The target, a DUF4325 domain-containing protein from Treponema: MEYQMDKYGTNITNEEVTSKLSNDIMKIINDTKDEIITLNFGNIKLLSTIAARSIFKPIADKYNLEKMFQRIEMLNVEKDLRVILNHALNSLVSET

The starting binder, a 118-residue nanobody: QVQLQESGGGLVQAGGSLRLSCAASGYWDLIIYLGWYRQAPGKEREFVAAIRLTRLTEYADSVKGRFTISRDNAKNTVYLQMNSLKPEDTAVYYCAARTLERPRTFYWGQGTQVTVSS

The site combined helical surfaces of the target with the strand running from Ile72 to Leu75. In the binder's CDR1, Trp28, Leu30 and Ile32 lay against target Arg82, Leu89 and Phe69, respectively. In CDR2, Arg52 and Thr54 held target Glu66, while Leu53 covered target Phe69 and Val93. CDR3 reached the strand and the loop around target Ile36. Numbering is sequential along each chain and follows no antibody scheme. All structures and binding changes described here were computed, and none was measured at the bench.

## Candidate 1: Arg52Tyr + Leu100Glu

With Arg52Tyr + Leu100Glu, the predicted interaction was undermined. Binder Arg52 had formed a salt bridge with target Glu66, and binder Leu100 had rested on target Phe69 and Met74. The variant could not be placed reliably, so its contacts were unknown. Losing a charge pair and putting a carboxylate on a hydrophobic patch were both plausible costs. The starting design remained the template.

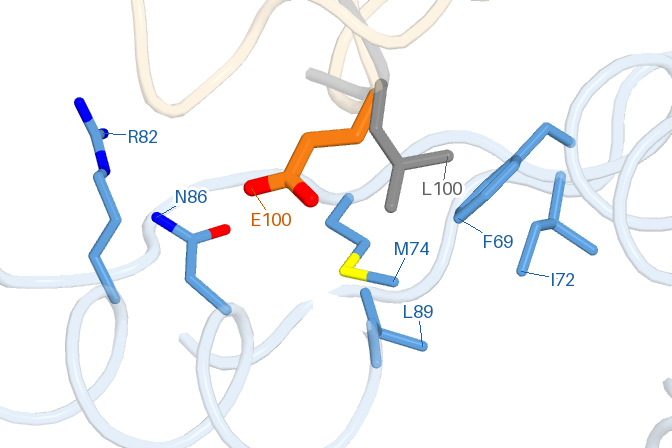
Leu100Glu, with the old side chain in gray, the new in orange, and target residues including Phe69 and Met74 in blue. The close-ups each come from a single predicted structure, whose polar contacts are dashed; some don't hold up in repeat predictions, and the text doesn't count them.

## Candidate 2: Glu101Tyr

On this prediction, Glu101Tyr made binding stronger. The glutamate had only grazed target Glu73 and Met74, whereas the tyrosine settled against Met74, Val77 and Arg82 and hydrogen-bonded to Asn86. A ring with a polar tip seemed well suited to this partly hydrophobic surface. Nearby contacts rearranged, and binder Arg104 lost a hydrogen bond to the backbone of target Asp34. This candidate became the template.

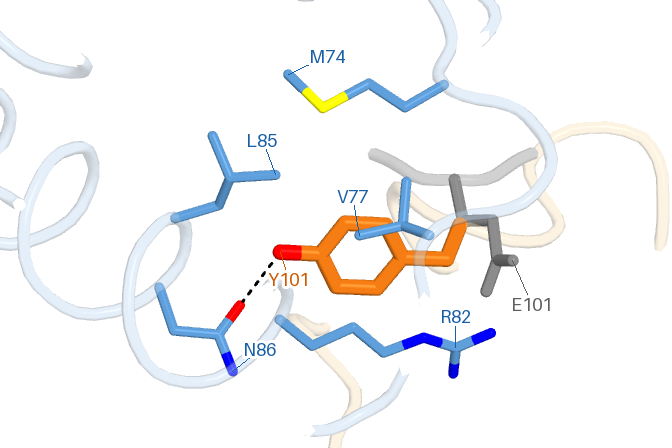
Glu101Tyr among target Met74, Val77, Arg82 and Asn86.

## Candidate 3: Asp29Thr + Leu53His

Of the template and the Asp29Thr + Leu53His variant, the better predicted binder was the template, by far. Binder Asp29 had only brushed target Arg82 and Asn86, but binder Leu53 had sat on target Phe69 and Val93. A polar imidazole on that greasy patch was the likelier culprit, although no dependable pose emerged and the mutations were not separated.

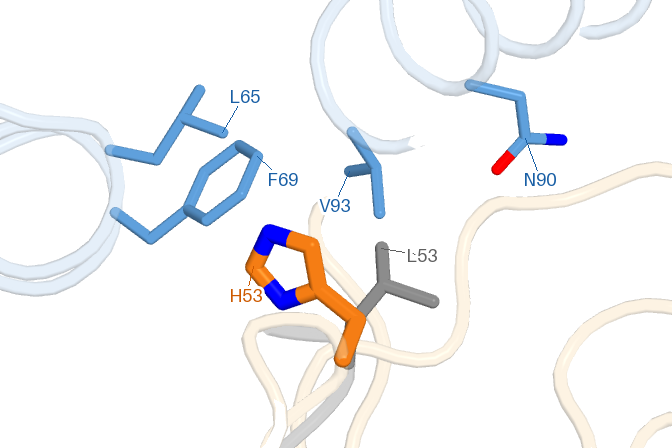
Leu53His beside target Leu65, Phe69, Asn90 and Val93.

## Candidate 4: Leu30Asp + Arg104Pro

Against this target, Leu30Asp + Arg104Pro was computed to be strongly unfavorable. Binder Leu30 had leaned on target Asn86 and Leu89; the aspartate instead paired with Arg82 and hydrogen-bonded to Asn86. Proline removed binder Arg104's salt bridge with target Glu73. The pose shifted, and binder Trp28 lost its hold on target Lys79 and Arg82. The new contacts apparently could not repay these losses.

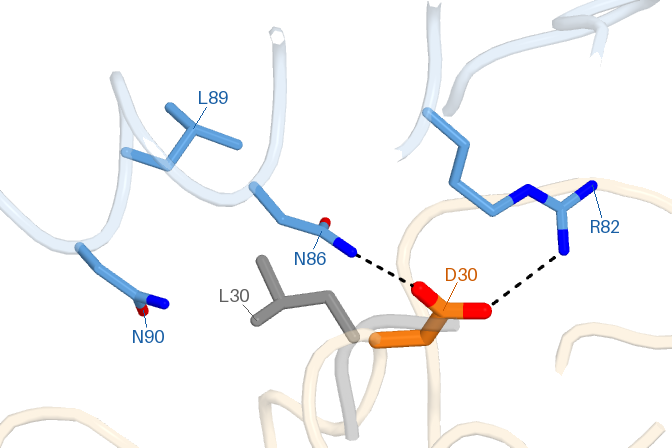
Leu30Asp with target Arg82, Asn86, Leu89 and Asn90.

## Candidate 5: Trp28Gly + Arg104Ser

With Trp28Gly + Arg104Ser engineered in, the nanobody was modelled as an essentially unchanged partner. Glycine gave up the indole's packing on target Lys79 and Val83, and its backbone hydrogen bond went to Asn86 instead of Arg82. Serine lost the salt bridge with target Glu73. Neither large side chain therefore looked essential in this template, which was retained.

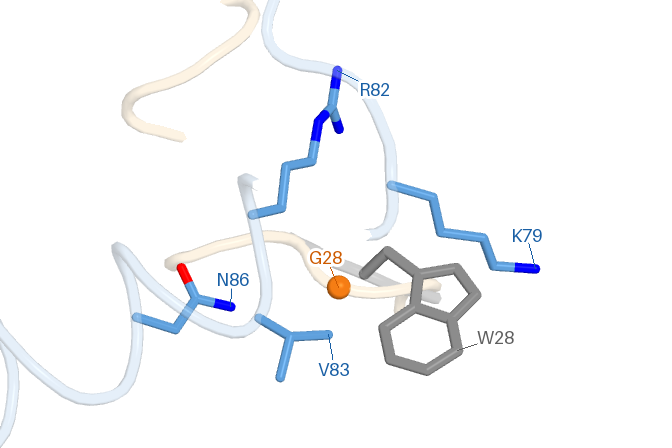
Trp28Gly near target Lys79, Arg82, Val83 and Asn86.

## Candidate 6: Asp29Ser

Swapping in Asp29Ser left a weaker predicted binder. Both residues made only glancing contact with target Arg82 and Asn86, and binder Leu100 even gained packing on target Ile72, so the contacts did not explain the result. One possibility was that the aspartate's charge attracted target Arg82 from a distance.

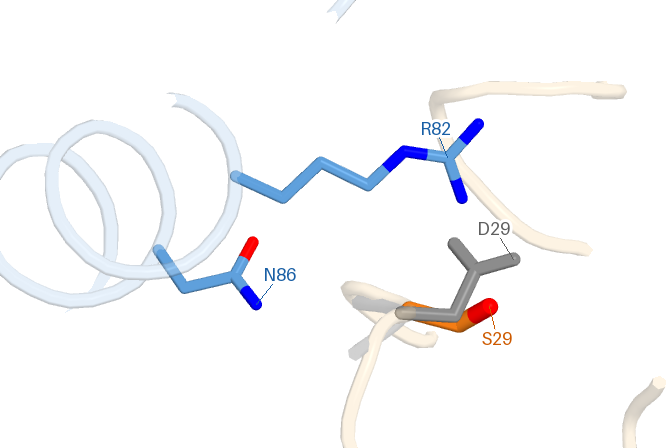
Asp29Ser alongside target Arg82 and Asn86.

## Candidate 7: Leu53Ile

Leu53Ile left the modelled interaction about as it was. Isoleucine covered target Phe69 and Val93 just as leucine had, which suggested that this patch accepted an aliphatic side chain of that size wherever it branched. The template kept its leucine.

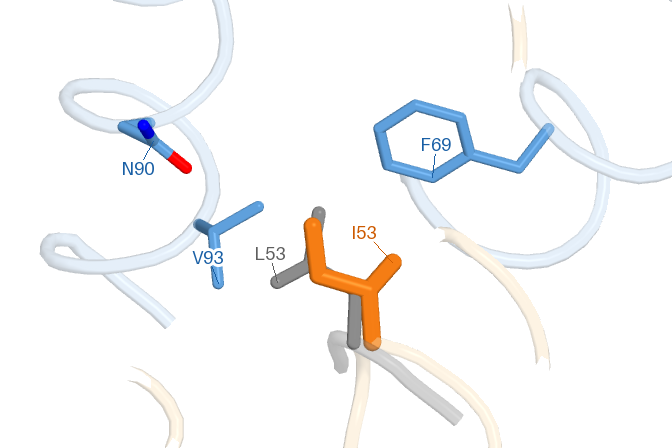
Leu53Ile with target Phe69, Asn90 and Val93.

## Candidate 8: Tyr101Met

Tyr101Met was predicted to make binding weaker. Methionine still lay against target Met74, Val77 and Arg82, but the hydrogen bond to Asn86 disappeared, as did the backbone hydrogen bond from binder Trp28 to target Arg82. Hydrophobic filling thus seemed to supply only part of the tyrosine's value, with its hydroxyl or rigid ring providing the rest.

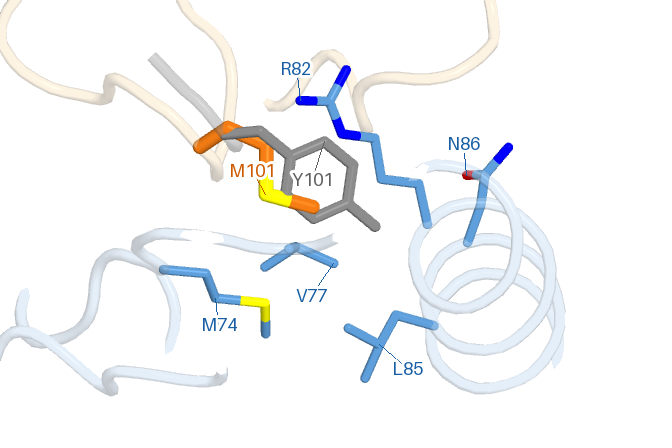
Tyr101Met among target Met74, Val77, Arg82 and Asn86.

## Candidate 9: Leu30Phe + Tyr101Val

Between the template and the Leu30Phe + Tyr101Val variant, the prediction preferred the template. Binder Phe30 kept the contacts with target Asn86 and Leu89 and added Phe69, while binder Leu100 gained a main-chain hydrogen bond with target Met74. The short valine, however, scarcely reached target Glu73 and Met74 and lost the tyrosine's packing and hydrogen bond. That loss probably dominated, leaving the phenylalanine's own effect unresolved.

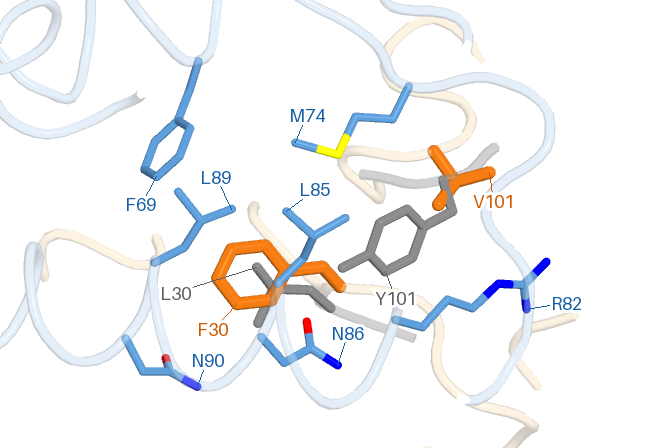
Leu30Phe + Tyr101Val with target Phe69, Met74, Arg82, Asn86 and Leu89.

## Candidate 10: Trp28Pro + Pro103Arg

For Trp28Pro + Pro103Arg, the computed effect on binding was favorable. Binder Pro28 retained the packing on target Lys79 and the backbone hydrogen bond to Arg82, though not the Val83 contact. Binder Arg103 lay on target Glu73, as its predecessor had, and also hydrogen-bonded to the backbones of Phe69 and Gln70. The arginine's reach or a stiffer CDR1 could have been responsible. Both mutations entered the template.

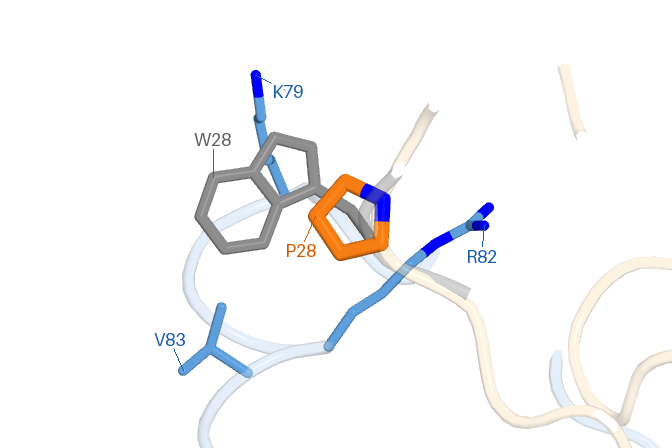
Trp28Pro beside target Lys79, Arg82 and Val83.

## Candidate 11: Pro28Asn

Building in Pro28Asn was expected to give the target much the same partner. Asparagine preserved the backbone hydrogen bond to target Arg82 and rested on that residue instead of Lys79. This suggested that the main chain at binder position 28 mattered more than proline's rigidity. Proline stayed in the template.

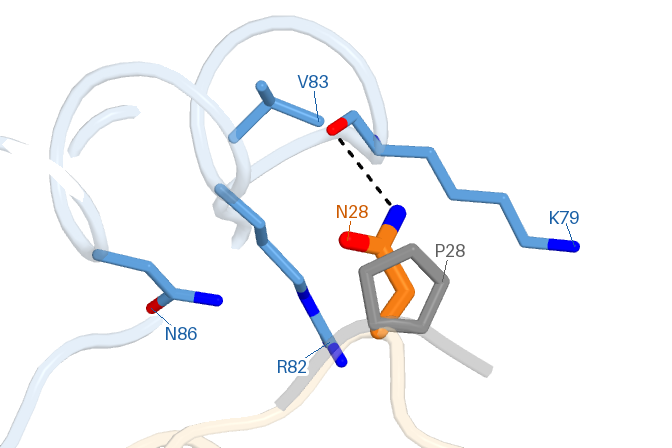
Pro28Asn near target Lys79, Arg82, Val83 and Asn86.

## Candidate 12: Leu100Ile

Swapping in Leu100Ile produced a stronger predicted binder. Leucine had packed only against target Met74; isoleucine lay along Ile72, Glu73 and Met74 and formed a backbone-to-backbone hydrogen bond with Met74. Beta-branched residues favor extended conformations, which may have helped CDR3 align with the target strand. Although binder Pro28 lost its hydrogen bond to target Arg82, the mutation was carried forward.

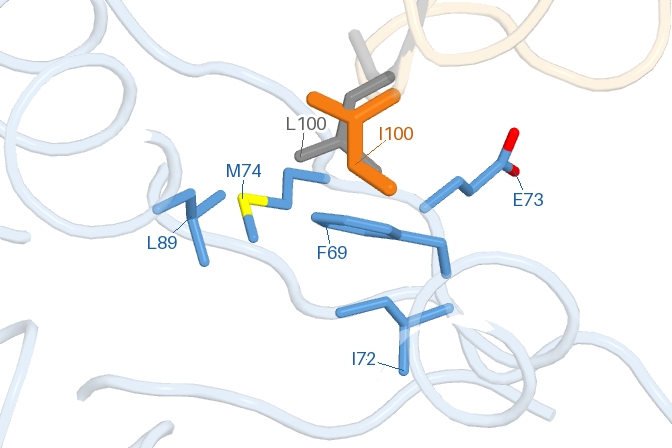
Leu100Ile with target Phe69, Ile72, Glu73 and Met74.

## Candidate 13: Tyr101Glu

Tyr101Glu, a return to the starting residue, undermined the modelled interaction. This time the glutamate reached target Met74 and Val77 and formed a salt bridge with Arg82, but it lacked the hydrogen bond to Asn86. Binder Asp29, which by now had its own salt bridge with target Arg82, lost it. In effect, the binder seemed to have traded one charge pair for another while sacrificing the ring.

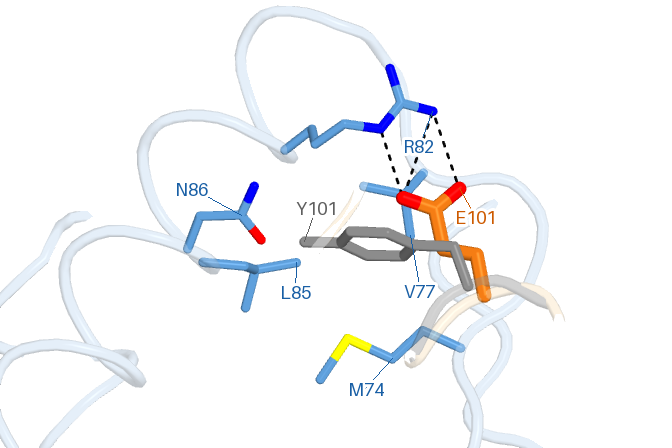
Tyr101Glu among target Met74, Val77, Arg82 and Asn86.

## Candidate 14: Pro28Leu + Asp29Tyr

By this prediction, Pro28Leu + Asp29Tyr weakened binding. Leucine added target Arg82 to the proline's current contacts, Lys79 and Val83. Tyrosine, however, replaced the aspartate's salt bridge to target Arg82 with only a passing touch, and binder Arg104 lost its salt bridge with target Glu73. Together with Asp29Ser, this pointed to the value of a negative charge at binder position 29, without clearing the leucine.

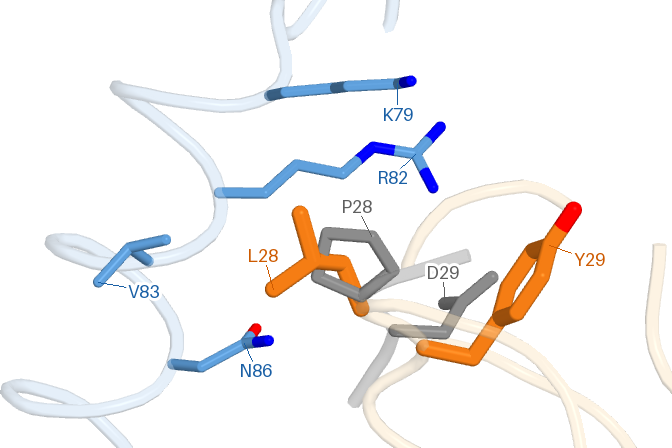
Pro28Leu + Asp29Tyr beside target Lys79, Arg82, Val83 and Asn86.

## Candidate 15: Ile31Pro + Arg102Gly

Of the template and the Ile31Pro + Arg102Gly variant, the better predicted binder was the variant, which became the template. Binder position 31 made no lasting target contact before or after. Binder Arg102 had merely skimmed target Glu73, whereas glycine formed a main-chain hydrogen bond with Met74. Among other changes, binder Ile100 gained packing on target Phe69 and binder Arg103 paired with target Glu2, while binder Asp29 lost its salt bridge. Glycine's flexibility may have let CDR3 fit the strand more closely, though the proline could also have helped by shaping CDR1.

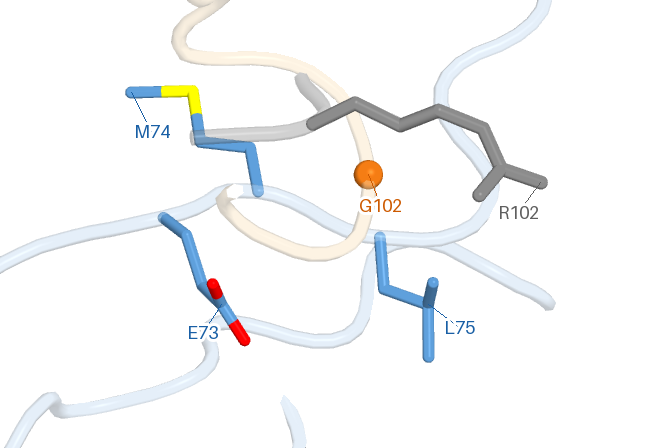
Arg102Gly alongside target Glu73, Met74 and Leu75.

## Candidate 16: Pro28Asp + Arg104Trp

Pro28Asp + Arg104Trp was computed to be unfavorable for binding. Aspartate kept the contacts with target Lys79 and Arg82 but lost Val83 and the backbone hydrogen bond, and neighboring binder Tyr27 lost contacts too. In the template, binder Arg104 had hydrogen-bonded to the backbones of target Phe69, Gln70 and Ile72. Tryptophan stayed against target Ile36 and Gln70 and bonded to Glu73 through its main chain, but did not reproduce that network. Either mutation could have accounted for the decline.

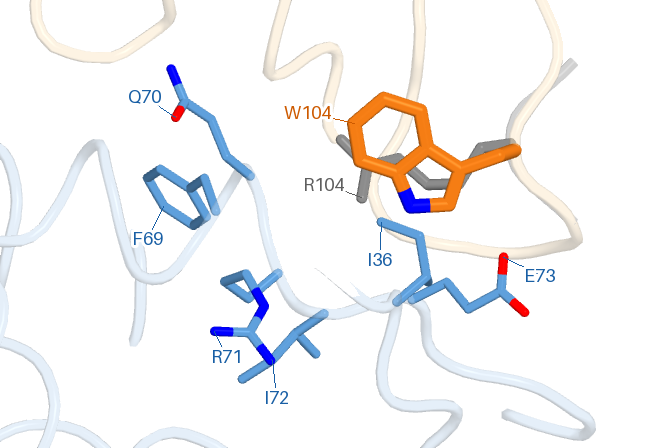
Arg104Trp with target Ile36, Phe69, Gln70, Ile72 and Glu73.

## The resulting design

Candidate 15 was the best overall, carrying Trp28Pro + Ile31Pro + Leu100Ile + Glu101Tyr + Arg102Gly + Pro103Arg. It was predicted to bind far better than the starting nanobody, and its interface was modelled with confidence.

Its sequence: QVQLQESGGGLVQAGGSLRLSCAASGYPDLPIYLGWYRQAPGKEREFVAAIRLTRLTEYADSVKGRFTISRDNAKNTVYLQMNSLKPEDTAVYYCAARTIYGRRTFYWGQGTQVTVSS

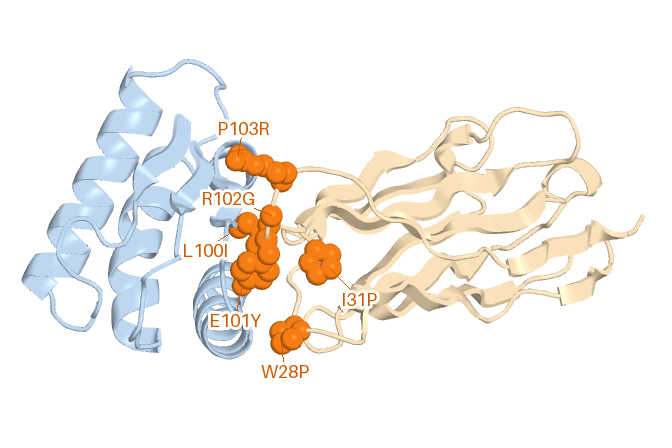
The whole final complex, with the target in pale blue, the binder in pale orange and the side chains that differ from the start as orange spheres.

## What the target wants from a binder

The predictions favored a CDR3 that paired with the target strand, with binder Ile100 and Gly102 bonding to the backbone of target Met74. The clearest side-chain preference was tyrosine at binder position 101, which covered target Met74, Val77 and Arg82 while hydrogen-bonding to Asn86. Long, positively charged donors suited the next two positions: binder Arg103 paired with target Glu2 and Glu73, and binder Arg104 engaged the target backbone, although it had seemed dispensable in an earlier template.

Elsewhere, the favored designs kept hydrophobic residues at binder positions 30, 32 and 53 over target Phe69, Leu89 and Val93, with leucine or isoleucine serving equally at 53. Binder Arg52 and Thr54 supplied a charge partner and a hydrogen bond for target Glu66. Binder Tyr27 and Pro28 lay against target Lys79 and Arg82, with some latitude at binder position 28 and an apparent preference for aspartate at 29.

The predictions argued against replacing binder Tyr101 or Asp29 and, on the less direct evidence of paired mutations, against polar or charged residues at binder positions 30, 53 and 100. They also cautioned against buying a new salt bridge with target Arg82 at the expense of a well-packed side chain.